Client: How does a binder grip an exposed strand edge, with backbone groups to satisfy and greasy side chains alongside?

Consultant: That is the problem on this MD-2-related lipid-recognition domain-containing protein from Ciona intestinalis. Every structure and outcome here is computed, not measured.

Client: The target is: MKIFFILLLVINPIYTRSPMPKSLVVVDCEPRSRLSISVSPDPLVYKKPFEITVKAWAIFKYKEAWGKFDIWWGKGPGNTTRLFSGQGSLCGKTGYKCNGRIGAFLFINQKEVATQIPFPGFYNASFSVYSNNGRRLLCGRLQVPVIEKP

The starting minibinder, our first reference, is: MKELAEEIIKRFEAIKGVKLISYEYGEKSVLVIFKVKVKSKEEFYDVLMNSIAAAYEIVKKFPGDNDINVILDYPAKGWIYEIPITEKVYGQLN

Predicted complex (target, then binder):
Amino acid sequence: MKIFFILLLVINPIYTRSPMPKSLVVVDCEPRSRLSISVSPDPLVYKKPFEITVKAWAIFKYKEAWGKFDIWWGKGPGNTTRLFSGQGSLCGKTGYKCNGRIGAFLFINQKEVATQIPFPGFYNASFSVYSNNGRRLLCGRLQVPVIEKP
Amino acid sequence: MKELAEEIIKRFEAIKGVKLISYEYGEKSVLVIFKVKVKSKEEFYDVLMNSIAAAYEIVKKFPGDNDINVILDYPAKGWIYEIPITEKVYGQLN
């Protein structure tokens, strides 16, 4: 009992430090979708190419998908503010038919040019995807460090 | 806020593919809406980067805690982008 409390105290002080993220952090806020996001390189390097991979499962049938995202930026994680946001149709209304079956594997692989990231620093991103009935298909929050030099 | 709106229109319309739709301003607020017409994803990324550069210049000329927003309407993809022009972001670059 007392030895257990000593270990908790030692572990707790170390763990309560809030280290700044040095690589991509992903929070899946719709766990049934089994969201997986990775980047290469990790962390991202300003003005260098990168690749992002997004995988997820559709958890119900849908005919349309609507995406919303917010991007926050700052030189440090404690002083970020909204840089831009966007929303719009991912499928169903843009001339692309949705593959809206249950269990369908969502896969996004994009190779981006590094000049498309406006600043090095610390980005917070959030996104959600909604069906035509307003039900949530995907939900993610990302912490994305972008370094100037490897 | 009229001078601020006019500067936004001037700098953003200088970006290839950007055209004014509408604008409104109040005592401490500006909202300007542009349409984006470009042929590729790469050209749209150039619009976003040039929009960020324009926002930086606007903050340098009109510092302060105002509610300034630009909307980019990209109908070819059915997308709408919002860019708040704030000293909290662009002042960090000085």

Do glutamate 82 to asparagine and proline 84 to lysine improve its binding?

Consultant: No, predicted binding is far worse, with no reliable pose. In the reference, binder Glu82 pairs backbones with target Ser85, and binder Pro84 rests against target Arg82 and Leu83. Losing proline's rigidity may loosen this strand.

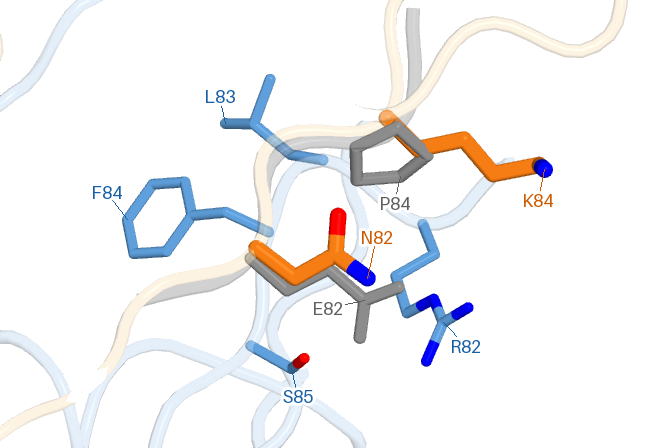
Asn82 and Lys84 near target Arg82 to Ser85, with old side chains gray, new ones orange and the target blue. The close-ups each come from a single predicted structure, whose polar contacts are dashed; the discussion ignores those that don't recur across predictions.

Client: Is the design with isoleucine 83 to glutamate and lysine 88 to glutamate a better binder?

Consultant: No, it is predicted to be much poorer, and its placement is uncertain. Binder Ile83 grazes target Leu83 and Phe84, probably poor company for a charge, while binder Lys88 lies against target Thr81.

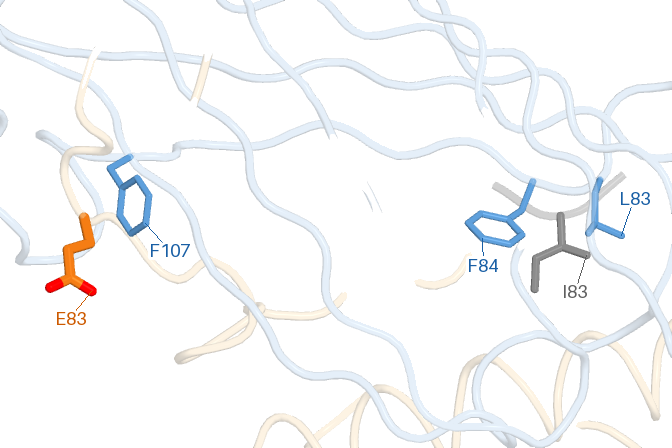
Glu83 overlaid on the reference pose, near target Leu83 and Phe84.

Client: Are methionine 49 to isoleucine, tryptophan 79 to tyrosine and isoleucine 80 to valine an improvement?

Consultant: No, a large predicted regression, without a convincing pose. Binder Met49 covers target Gln116 to Pro118, Trp79 spans target Gly67, Phe69 and Gly86 to Leu90, and Ile80 pairs backbones with target Gln87. The three effects cannot be separated.

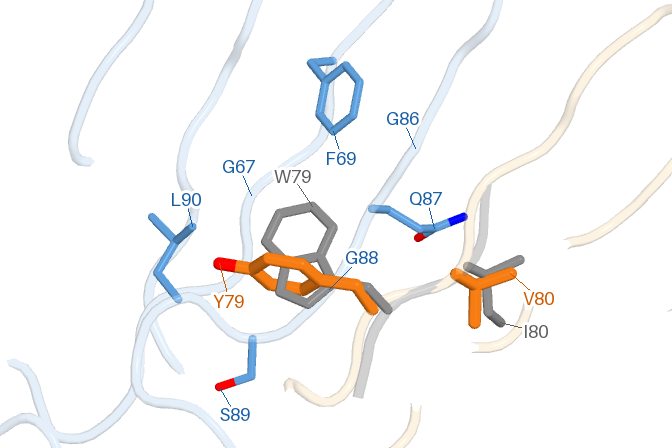
Tyr79 and Val80 near target Phe69 and Gly86 to Leu90.

Client: Do glutamate 82 to aspartate and glutamine 92 to leucine improve affinity?

Consultant: No, predicted affinity drops. Binder Asp82 keeps the backbone pairing and Leu92 still meets target Trp73, but leucine cannot make glutamine's side-chain hydrogen bonds to the backbone of target Lys75 and Asn79, a plausible cost.

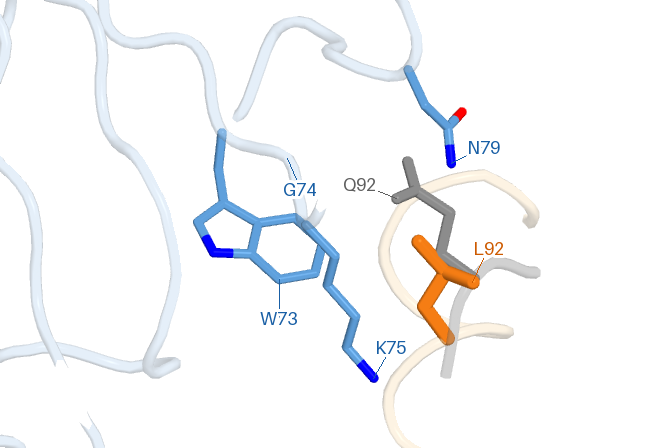
Leu92 near target Trp73, Lys75 and Asn79.

Client: What happens with tryptophan 79 to isoleucine and isoleucine 80 to asparagine?

Consultant: Predicted affinity falls, and no pose is dependable. Isoleucine cannot reproduce the binder tryptophan's hydrogen bond to the backbone of target Ser89, and asparagine may suit a strand less well.

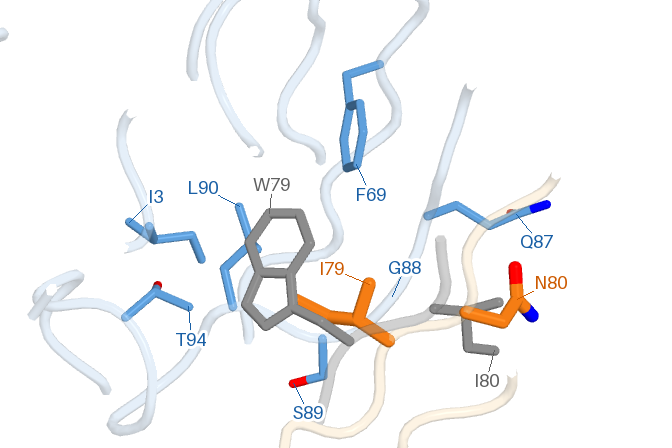
Ile79 and Asn80 near target Phe69 and Gln87 to Leu90.

Client: Do methionine 49 to alanine and glutamine 92 to arginine improve binding?

Consultant: No, modelled binding is far worse, and the pose is unresolved. Alanine may be too short to reach target Pro118, while arginine would bring positive charge near target Lys75.

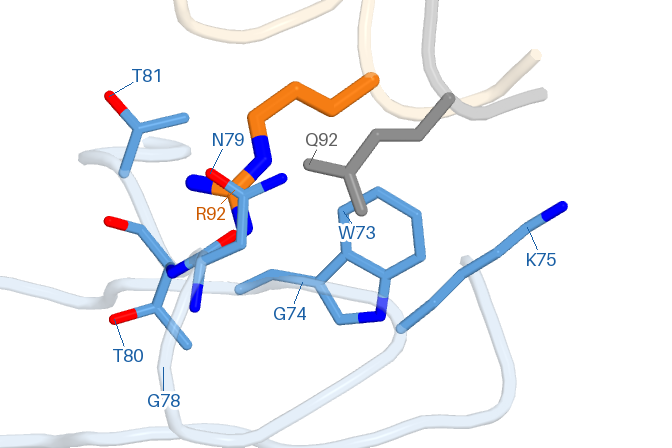
Arg92 overlaid on the reference pose, near target Trp73, Lys75 and Asn79.

Client: Do isoleucine 52 to phenylalanine and tryptophan 79 to histidine make a better binder?

Consultant: Yes, a much better one in prediction, and it becomes the reference. Binder Phe52 keeps target Leu83 and Pro118 but trades Phe119 for Phe84, which binder Leu48, Tyr81 and Ile83 now also press against. His79 retains only target Gly88 and the Ser89 bond, and binder Gln92 loses its side-chain bonds. Burying target Phe84 may outweigh those losses, though neither substitution is tested alone.

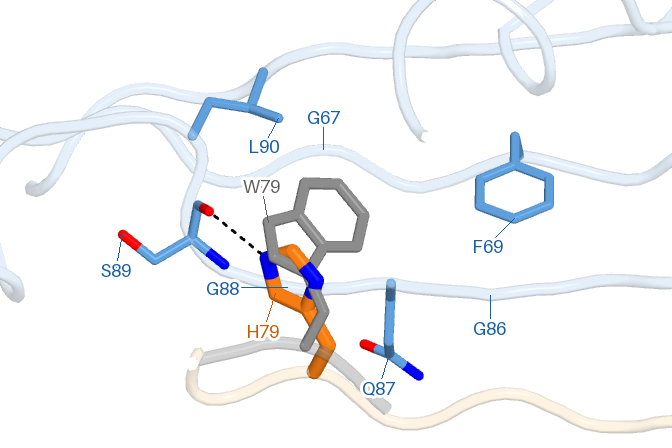
His79 near target Phe69, Gly88 and Ser89.

Client: Are leucine 48 to phenylalanine, isoleucine 83 to methionine and tyrosine 90 to glutamine an improvement?

Consultant: No, a severe predicted regression, with no trustworthy placement. Binder Leu48 and Ile83 flank target Phe84, so reshaping them may crowd it. Binder Tyr90 also gives up the ring that meets target Phe119.

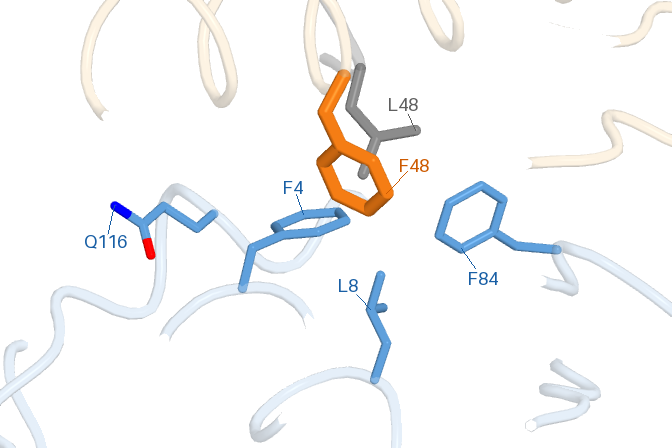
Phe48 overlaid on the reference pose, near target Phe84 and Gln116.

Client: Do isoleucine 80 to arginine and valine 89 to leucine improve affinity?

Consultant: Yes, predicted affinity improves, and both carry forward. Binder Arg80 keeps the backbone bond to target Gln87. The longer Leu89 adds target Leu83 to Trp73 and Thr81, perhaps filling space better, although binder Tyr90 leaves target Phe119.

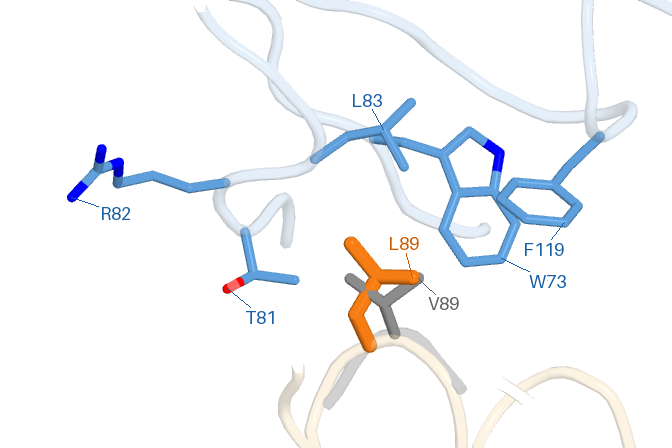
Leu89 near target Trp73, Thr81 and Leu83.

Client: What happens with methionine 49 to serine, tyrosine 81 to aspartate and glutamate 82 to tyrosine?

Consultant: Predicted affinity falls sharply. Binder Ser49 loses target Gln116 and Pro118, and Asp81 only skims target Phe69, Phe84 and Gly86, where tyrosine lies snugly. Tyr82 keeps its backbone pairing but forfeits the reference's salt bridge to target Arg82. Binder His79 lets go too.

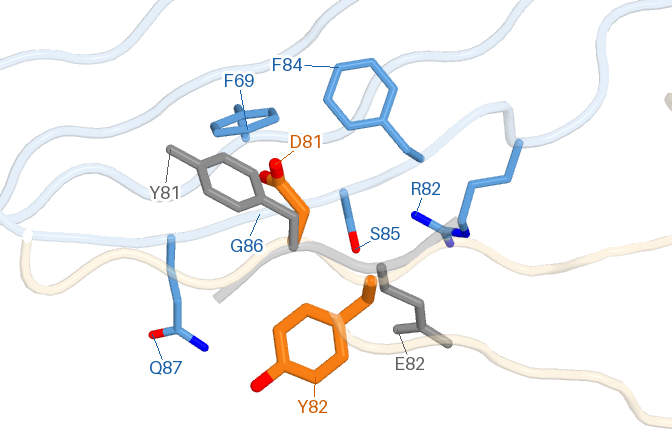
Asp81 and Tyr82 near target Phe69, Arg82 and Phe84.

Client: Do histidine 79 to valine, glutamine 92 to asparagine and leucine 93 to serine improve binding?

Consultant: No, computed binding is far worse, with no settled pose. Valine cannot make the side-chain bond to target Ser89. Binder Gln92 and Leu93 both cover target Trp73, and Leu93 reaches target Phe119, so shortening them probably exposes those rings.

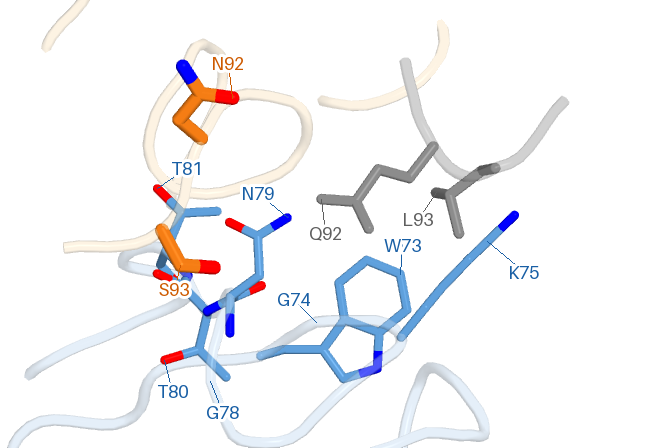
Asn92 and Ser93 overlaid on the reference pose, near target Trp73 and Lys75.

Client: Do histidine 79 to leucine and leucine 89 to phenylalanine make a better binder?

Consultant: No, a far poorer one is predicted, and its pose is uncertain. Leucine also lacks a donor for target Ser89, and phenylalanine may overfill the space between target Trp73, Thr81 and Leu83.

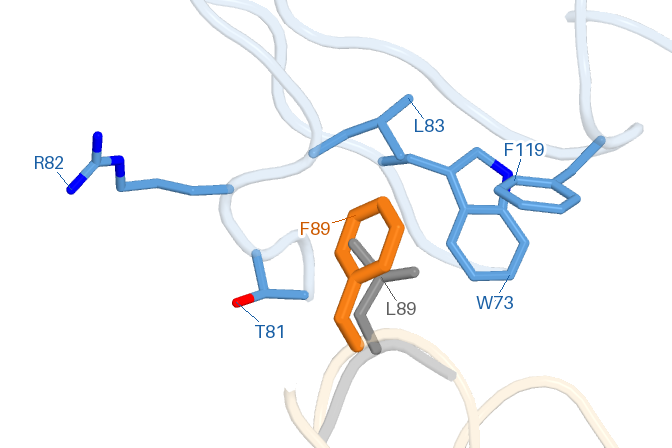
Phe89 overlaid on the reference pose, near target Trp73, Thr81 and Leu83.

Client: Are methionine 49 to histidine and glutamate 82 to leucine an improvement?

Consultant: No, a large predicted regression. Binder His49 keeps target Gln116 but loses Pro118, Leu82 pairs backbones without the salt bridge, and binder Leu48 slips off target Phe84. Both packing and charge pairing may matter.

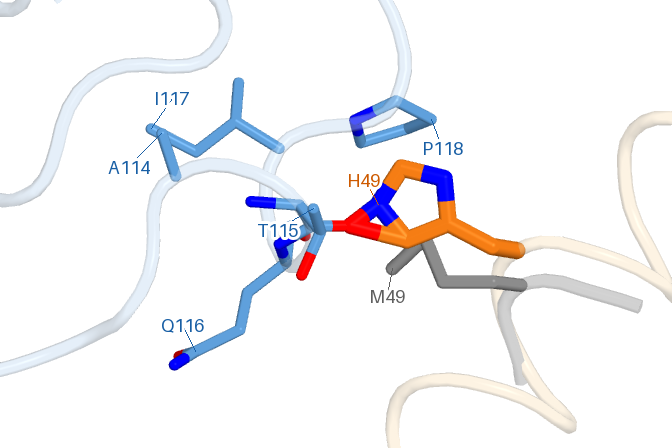
His49 near target Gln116 and Pro118.

Client: Do alanine 76 to glutamate, lysine 77 to leucine and histidine 79 to tryptophan improve affinity?

Consultant: Yes, predicted affinity improves, giving a new reference. Binder Trp79 regains its broad footprint across target Gly67, Phe69 and Gly86 to Leu90; glycines plausibly leave room for its flat ring. In the binder's loop, previously almost unengaged, Leu77 nestles against target Lys93 with a backbone hydrogen bond, while Glu76 merely brushes it. Binder Gly78 now pairs with target Ser89, though binder Tyr81 leaves target Gly86.

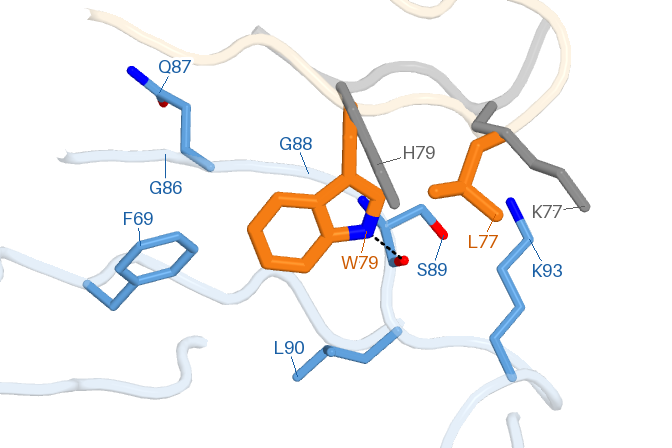
Trp79 and Leu77 near target Phe69, Ser89 and Lys93.

Client: What happens with tyrosine 45 to threonine and glutamine 92 to tyrosine?

Consultant: Predicted affinity falls. Binder Thr45 still meets target Gln116. Tyr92 lies against target Trp73 and Lys75 but lacks glutamine's hydrogen bonds to target Lys75 and Asn79, which this reference has recovered. Binder Leu89 also loses target Trp73.

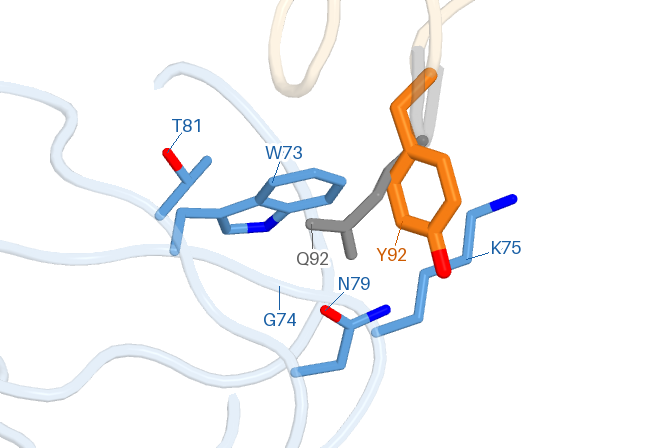
Tyr92 near target Trp73, Lys75 and Asn79.

Client: Do tryptophan 79 to phenylalanine, proline 84 to arginine and leucine 93 to alanine improve binding?

Consultant: No, predicted binding is far worse, with no credible pose. Phenylalanine has no donor for target Ser89, arginine may repel target Arg82, and alanine probably uncovers target Trp73 and Phe119.

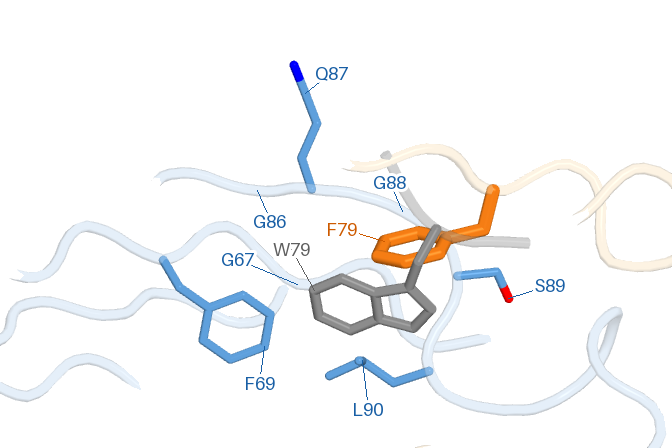
Phe79 near target Phe69 and Gly86 to Leu90.

Client: Which design is best overall?

Consultant: The one adding binder Phe52, Glu76, Leu77, Arg80 and Leu89, with Trp79 restored. It is predicted to bind far better than the start, through a confidently modelled interface: MKELAEEIIKRFEAIKGVKLISYEYGEKSVLVIFKVKVKSKEEFYDVLMNSFAAAYEIVKKFPGDNDINVILDYPELGWRYEIPITEKLYGQLN

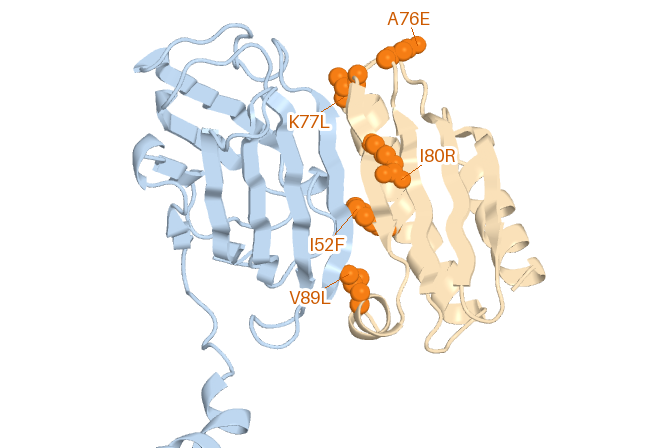
The final complex, with the target pale blue, the binder pale orange and side chains differing from the start as orange spheres.

Client: What does this target want?

Consultant: The predictions favor a binder strand pairing through positions 78, 80 and 82 with target Ser89, Gln87 and Ser85. Position 79 suits a ring that donates a hydrogen bond, tryptophan or histidine. Binder Leu48, Phe52, Tyr81 and Ile83 enclose target Phe84, Met49 covers target Pro118, and Leu89 and Leu93 cover target Trp73. Around this hydrophobic center, binder Gln92 bonds to target backbone, Leu77 meets target Lys93, and binder Lys41 pairs with target Glu112.

Because substitutions come in groups, the cautions are inferences: avoid charges at binder 81 and 83, small side chains at 49 and 93, extra bulk at 48 and 89, and replacing Glu82, Pro84 or Gln92.